An arginine on a loop of the target, an ABM domain-containing protein from Nitrospina, offers a positive charge at a site that also spans helices and strands. The binder is a nanobody, and both chains are numbered sequentially, without an antibody numbering scheme. All structures and outcomes are computed by comparing modelled complexes, and none is measured.

Target sequence: MVTVGMNYKVINGKEETFENAFNNVLKVMAEMDGHTKTALYKDVNDPQQYLIVSDWNSEEAYNAFLNSDKFAGVVNWGKENILAGRPSHTVYRQ

Starting nanobody: QVQLVESGGGLVQVGGSLRLSCVVSGSVFNGFGIGWYRQAPGKRREMVADIDIYGFTEYAGSVKGRFTISRDNAKKTSYLQMNNVKPEDTGVYYCRLESLSTYWGQGTQVTVSS

The two are predicted to dock like this:
Amino acid sequence: MVTVGMNYKVINGKEETFENAFNNVLKVMAEMDGHTKTALYKDVNDPQQYLIVSDWNSEEAYNAFLNSDKFAGVVNWGKENILAGRPSHTVYRQ
Amino acid sequence: QVQLVESGGGLVQVGGSLRLSCVVSGSVFNGFGIGWYRQAPGKRREMVADIDIYGFTEYAGSVKGRFTISRDNAKKTSYLQMNNVKPEDTGVYYCRLESLSTYWGQGTQVTVSS
Repeated sequence: MVTVGMNYKVINGKEETFENAFNNVLKVMAEMDGHTKTALYKDVNDPQQYLIVSDWNSEEAYNAFLNSDKFAGVVNWGKENILAGRPSHTVYRQ
Repeated sequence: QVQLVESGGGLVQVGGSLRLSCVVSGSVFNGFGIGWYRQAPGKRREMVADIDIYGFTEYAGSVKGRFTISRDNAKKTSYLQMNNVKPEDTGVYYCRLESLSTYWGQGTQVTVSS
């Protein structure tokens, strides 16, 4: 089991767009083998700052999602339209 | 299994340019960041540059403005363009796949001559 936390800084005014994109990606993840849970958190003191926490049964399952066509499209779109800076992450293994 | 193969190393004159390549096989590529590291004799391996899945880059201060990292997802390849090289750039250059598990290449030697 692996848990991945990904921090995002969103362009001011694009917060709802990011949240809607997350909900669409969540539908994709919910259909994937090895996905268990994913949640989006917003920093109460910084409305542009988000954390996505994603739980997967294995590294292989998580890697399959990262390399899916649907996620690749979101990554390309997100860089140009939504993200204010480089995302950062922490990986926990259980 | 995942393999990373660096190429493009060799002898380069001070002030010259050299382009390194890292080809990744046995794994998907798009979902991982790529890092370049170097190690001079008797020194610790140090980060030189990295590029994430979104295309954001970071550089060591010693190479900023001289080196450029890029990636070509269709070719599963990362490039390190080394411009205006200095004697201190001499060393073995390694690429690293920035995945949940760490994968390293075998390294390619860069030697900067005066």

At the start, the binder's CDR1 lies against target N63 and N67. In CDR2, D50, D52 and E58 form salt bridges with the arginine, target R86, while I53, Y54 and F56 pack nearby. CDR3 reaches target E59, Y62, V91 and R93. Every swap is made in the binder, on the best design so far, which changes only when a design improves on it.

After Y54F+L100F, the binder is predicted to hold the target more loosely than the starting design does. F54 lacks the hydroxyl for a hydrogen bond to target Y8, and F100 puts a ring where leucine fits against target E59, Y62 and V91. Either could matter, but the model finds no reliable pose.

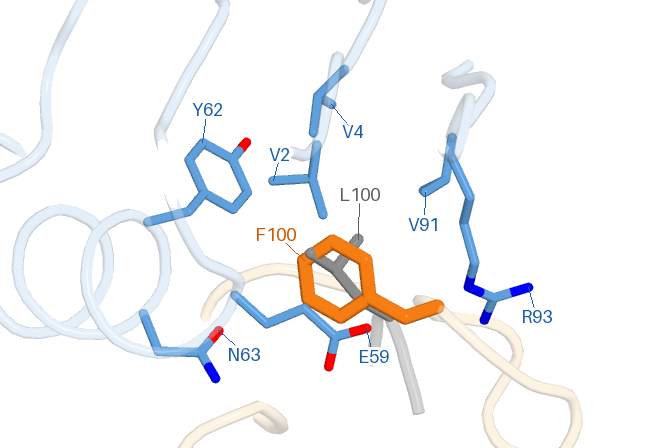
L100F near target E59, Y62 and V91, with the old side chain gray, the new one orange and target residues blue. The close-ups each come from a single predicted structure, whose polar contacts are dashed; the text follows the consensus of the predictions, so the two can differ.

For D52L+G55Y, predicted binding holds about level. In CDR2, L52 still packs against target R86 but cannot form a salt bridge, while Y55 rests on target K79, which glycine only grazes. New packing may offset the lost charge pair, although CDR1 also rearranges its contacts.

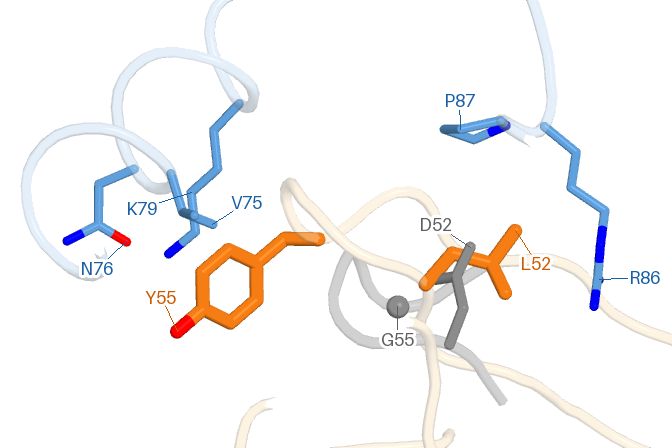
D52L+G55Y near target K79, R86 and P87.

Relative to the starting design, L100F+S101T probably binds worse in the model, and its placement is uncertain. The ring at 100 recurs, now beside a branched replacement for the CDR3 serine that hydrogen-bonds to target E59. Crowding is a plausible cause.

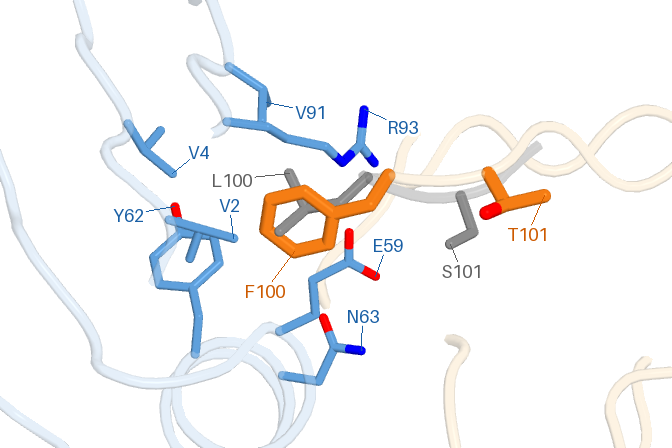
L100F+S101T near target E59, Y62, V91 and R93.

The G31V+F56P variant, modelled with the target, is seemingly a far weaker binder, with no dependable pose. G31 hydrogen-bonds through its backbone to target N67, and F56 covers target L83, G85, R86 and P87. Both swaps restrict the backbone, and proline also removes a broad aromatic surface.

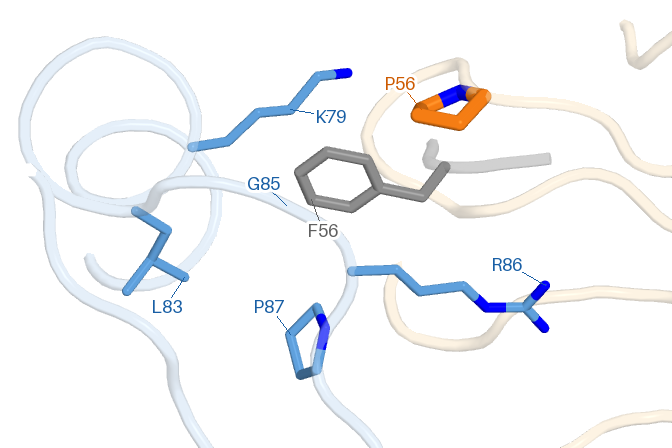
F56P near target L83, G85, R86 and P87.

The calculations indicate that G55S+F56Y disfavors complex formation. Serine reduces flexibility at a glycine that just brushes target K79, and tyrosine adds a hydroxyl to the ring lying on the target's R86 loop. Without a trustworthy pose, the contacts cannot explain the loss.

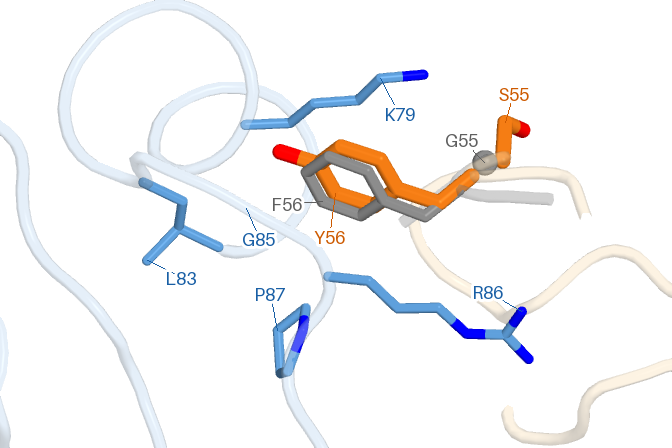
G55S+F56Y near target K79, L83 and R86.

After V28Q+G33S+D52E+Y54E, the binder is expected to hold the target more tightly, and this becomes the best design so far. The pose shifts. Q28 packs on target N63, whereas valine meets N67, and S33 makes no steady contact. E52 keeps the salt bridge to target R86 and reaches P87. E54 retains a hydrogen bond to target Y8 and gains backbone-to-backbone bonds with W77 and G78. Binder F32 also settles against target V4 and Y62. The gain may reflect this overall reseating, and no single swap can be credited.

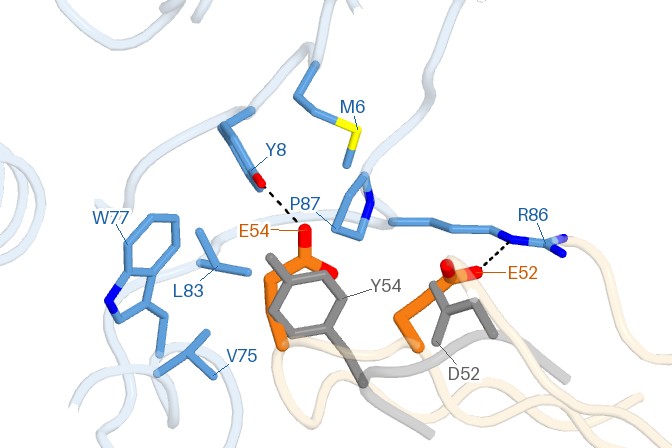
Y54E+D52E near target Y8, W77, R86 and P87.

With Q28H+F29Y+F32S+E54W, predicted binding worsens sharply and no clear pose emerges. Serine removes the F32 ring from a largely hydrophobic patch of target V4, M6, Y62, H89 and V91, while tryptophan needs much more room than E54 beside target Y8. Both are plausible costs, inseparable from the changes facing target N63 and N67.

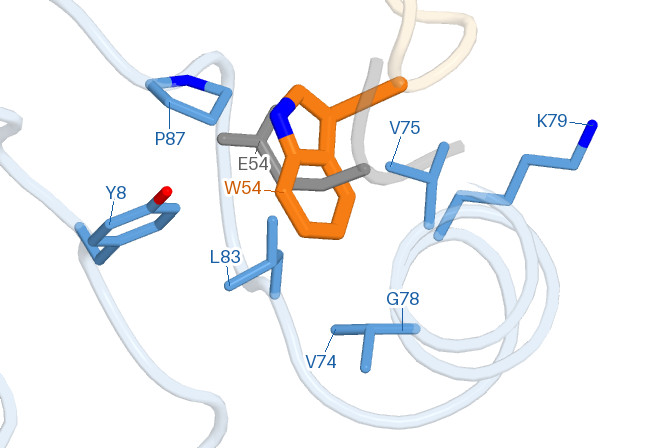
E54W near target Y8, V75 and P87.

Relative to the best design so far, F29V+N30A+E52D+L100S probably binds worse, and the model cannot place it firmly. V29 and A30 alter the CDR1 stretch bonded to target L66 and N67, and D52 shortens an acid facing target R86. Small, polar S100 seems a poor substitute for leucine against target Y62 and V91.

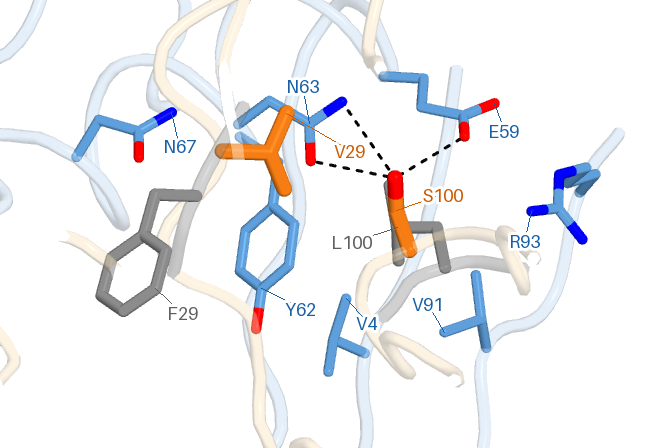
L100S+F29V near target Y62, N67 and V91.

The F56L+L100I variant is seemingly a weaker binder in the model. I100 preserves leucine's contacts, including the backbone hydrogen bond to target R93. L56, however, touches target G78 in place of G85, R86 and P87. This suggests that a flat ring covers that loop better, though the swap is not tested alone.

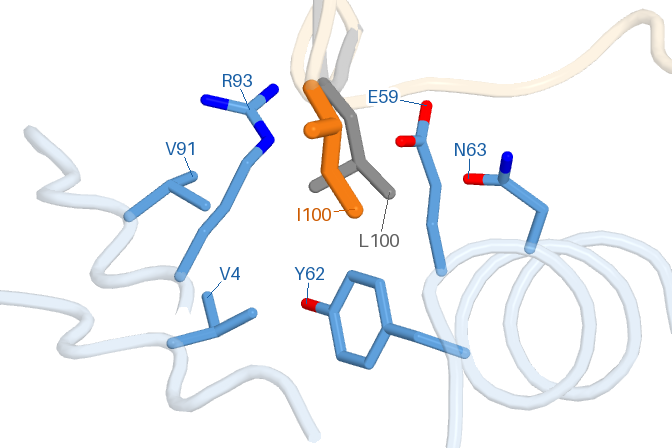
L100I near target E59, Y62, V91 and R93.

The calculations indicate that F29L+E58W+E98Y+S101F strongly disfavors complex formation. W58 cannot keep the salt bridge to target R86, rings replace polar side chains near target H89 and R93, and L29 alters a residue whose backbone bonds to target N67. The added bulk may not fit, but no credible pose is available to show it.

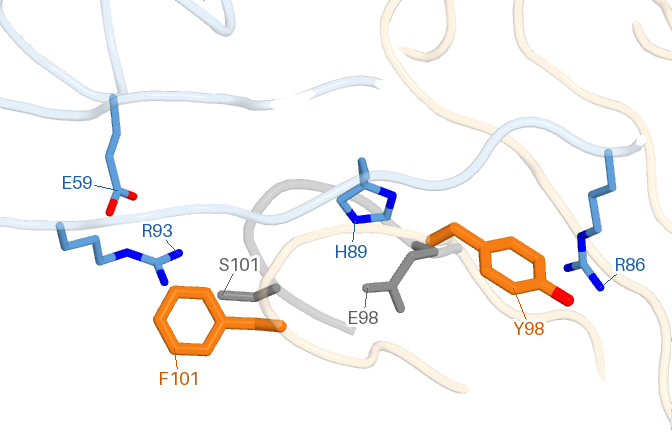
S101F+E98Y, laid onto the earlier design's pose, near target E59, H89 and R93.

After F32Y+G55P, the modelled binder holds the target more loosely. Y32 hydrogen-bonds to target N63 and packs on Y62 and L66, but leaves V4, M6, H89 and V91. P55 packs on target G78. Hydrogen bonds from binder F29 and N30 to target N67, and from E54 to Y8, disappear. The hydroxyl may draw the ring off its hydrophobic patch, or proline may distort CDR2.

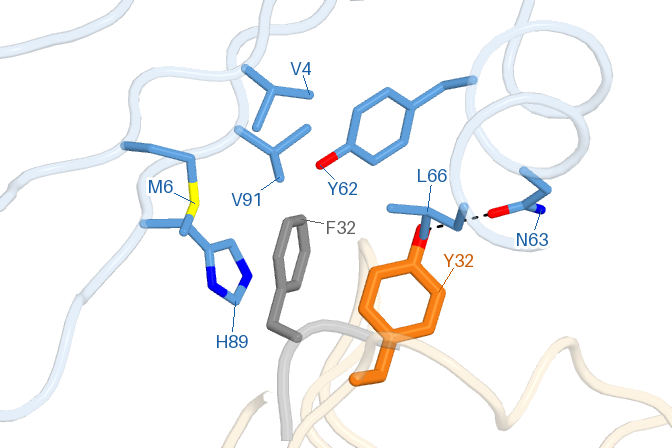
F32Y near target V4, M6, Y62 and N63.

For F29T+E52D, predicted binding improves, and both swaps are carried forward. T29 keeps the backbone hydrogen bond to target N67 and adds one through its hydroxyl. D52 gives up target P87 but retains the R86 salt bridge. Binder Q28 now bonds to target N63, and E54 trades target Y8 for side-chain bonds to the backbone of W77 and G78. E52D also appears in an earlier, weaker design, so its partners evidently matter.

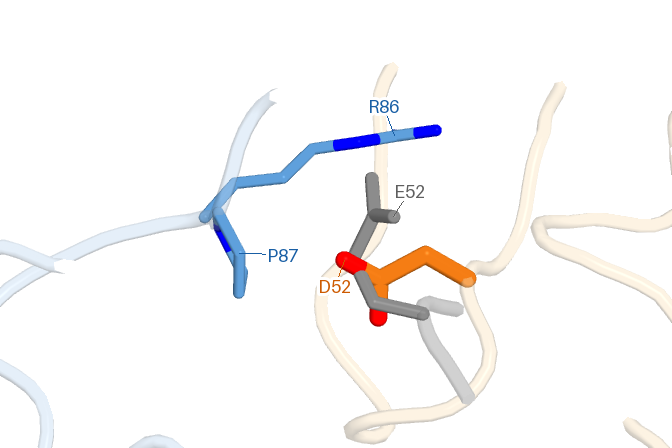
E52D beside target R86 and P87.

Relative to this new best design, N30P+D52Y is predicted to bind worse. P30 packs against target L66 and N67 but loses asparagine's hydrogen bonds to them. Y52 packs on target R86 and P87 without a salt bridge, and binder D50 loses its bridge too. Packing appears not to repay these polar losses.

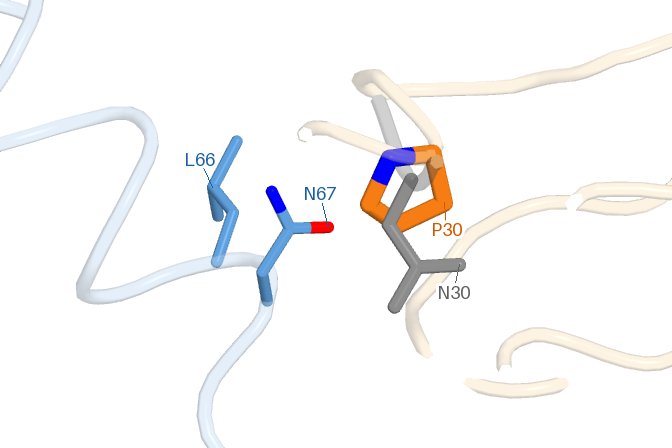
N30P beside target L66 and N67.

The Q28T+T29F+S33G+E54Y variant is seemingly a far weaker binder when modelled. T28 bonds to target N67 instead of N63, F29 only skims N67, and G33 has no steady contact. Y54 bonds to target Y8 and K79 but gives up the W77 and G78 backbone, and binder F32 leaves target V4 and M6. The contacts drift back toward the starting arrangement, which may explain the drop.

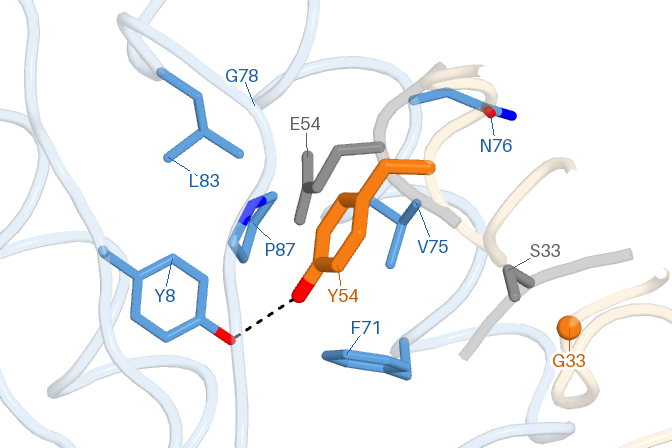
E54Y+S33G near target Y8, V75, G78 and P87.

The calculations indicate that I53L+S99L disfavors complex formation. L53 meets target F71 just as isoleucine does, and L99 in CDR3 packs on target N63, which serine hardly reaches. Binder Q28 loses its hydrogen bond to N63, perhaps crowded by L99, while N30 loses its bond to target L66 and F32 its contact with V4.

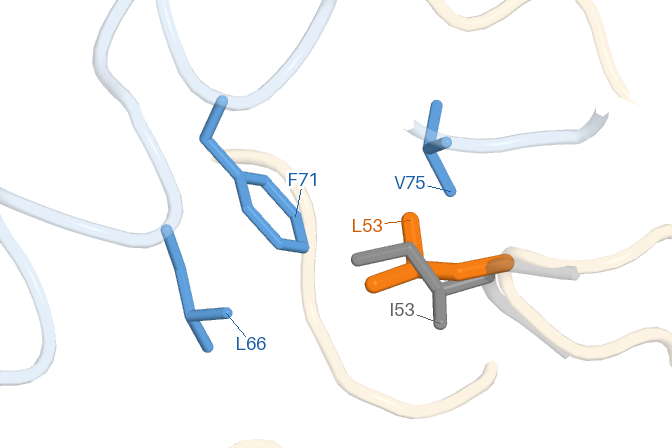
I53L near target L66, F71 and V75.

After I53F+S101N, the binder is predicted to hold the target more tightly, and this becomes the best design so far. F53 extends from target F71 to M6, V75 and P87, apparently filling hydrophobic space that neither isoleucine nor leucine spans. N101 hydrogen-bonds to target R93, where serine makes only glancing contact, and the backbone of binder S27 gains a bond to target N67. Either swap could contribute.

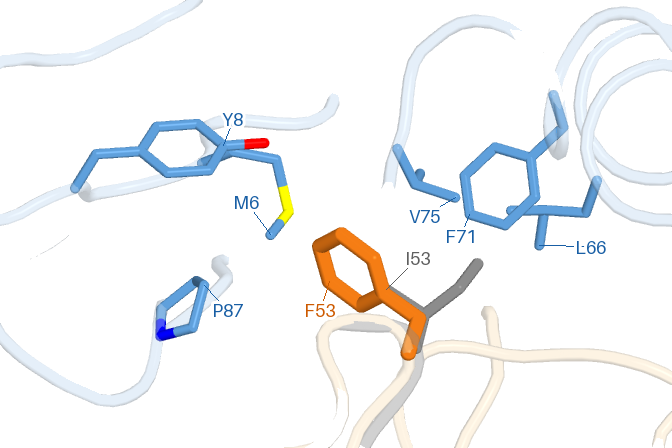
I53F among target M6, F71, V75 and P87.

With Q28N+E54Y, predicted binding worsens. The shorter N28 still packs on target N63 but loses the hydrogen bond. Y54 bonds to target Y8 in place of the backbone of N76, W77 and G78, and binder F53 loses target P87. As before, tyrosine seems to anchor this loop less well than glutamate, though again it is not the only swap.

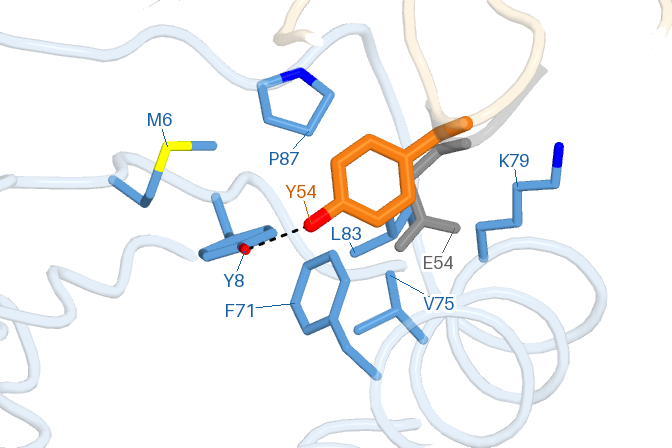
E54Y near target Y8, V75, K79 and P87.

Relative to the best design so far, T29N+S99E probably binds worse in the model. N29 bonds to target N63 and packs on L66 and N67, but threonine's backbone bond to N67 is gone. E99, like serine, makes little contact. Binder Q28 gains a bond to target N67, yet S27 and N30 lose bonds to N67 and L66, and F53 leaves target F71, suggesting a poorer overall fit.

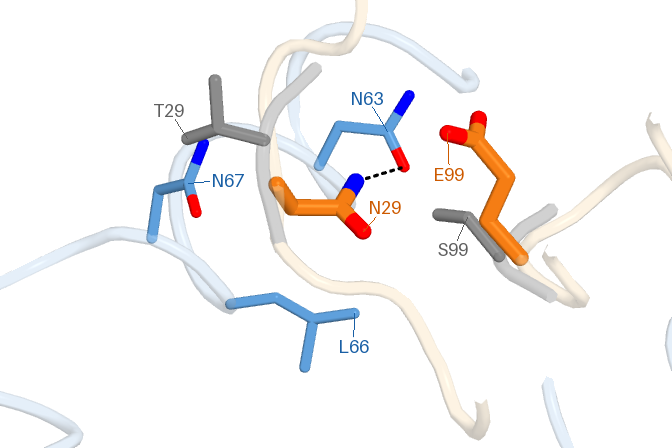
T29N+S99E near target N63, L66 and N67.

The N30L+L100G variant is seemingly a far weaker binder, and the model settles on no convincing pose. L30 lacks the amide that bonds to the backbone of target L66, and G100 has no side chain to lay against target E59, Y62 and V91. The pair probably loosens CDR1 and CDR3 together.

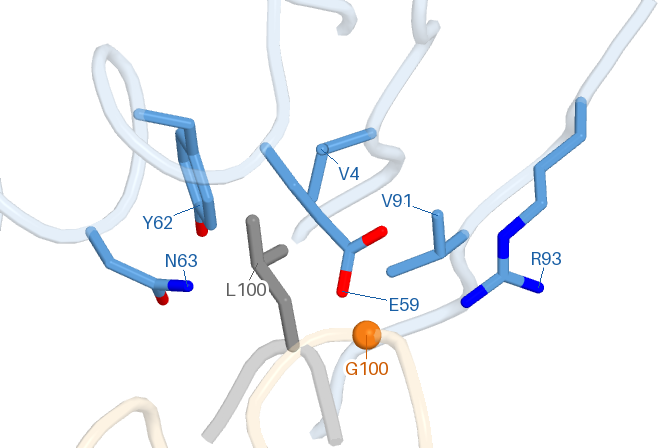
L100G near target E59, Y62 and V91.

The best design overall carries V28Q+F29T+G33S+I53F+Y54E+S101N, with position 52 back at aspartate. It is predicted to bind far better than the start, and its modelled interface is moderately confident.

Final nanobody: QVQLVESGGGLVQVGGSLRLSCVVSGSQTNGFSIGWYRQAPGKRREMVADIDFEGFTEYAGSVKGRFTISRDNAKKTSYLQMNNVKPEDTGVYYCRLESLNTYWGQGTQVTVSS

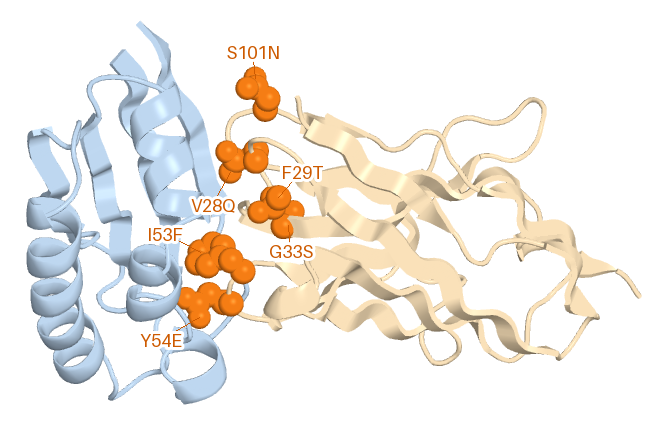
The whole final complex, with the target pale blue, the binder pale orange and side chains that differ from the start as orange spheres.

The predictions favor a binder that combines hydrophobic packing with well-placed polar groups, although every design changes several residues and individual roles remain inferences. Phenylalanine suits binder position 32 against target V4, M6, Y62 and H89, position 53 against M6, F71, V75 and P87, and position 56 along the R86 loop. Leucine suits position 100, against target E59, Y62 and V91.

Among the polar contacts, acids at binder 50, 52 and 58 pair with target R86, though the charge at 52 can be lost without a clear net cost when G55Y accompanies the change. Glutamate at 54 bonds to the backbone of target N76 to G78. Binder S27, Q28, T29 and N30 supply hydrogen bonds along target N63, L66 and N67, and N101 reaches target R93.

The predictions disfavor designs that replace F32, F56 or L100, remove the amide at 30, put an aromatic residue back at 54 in the shifted pose, or introduce proline at 30, 55 or 56.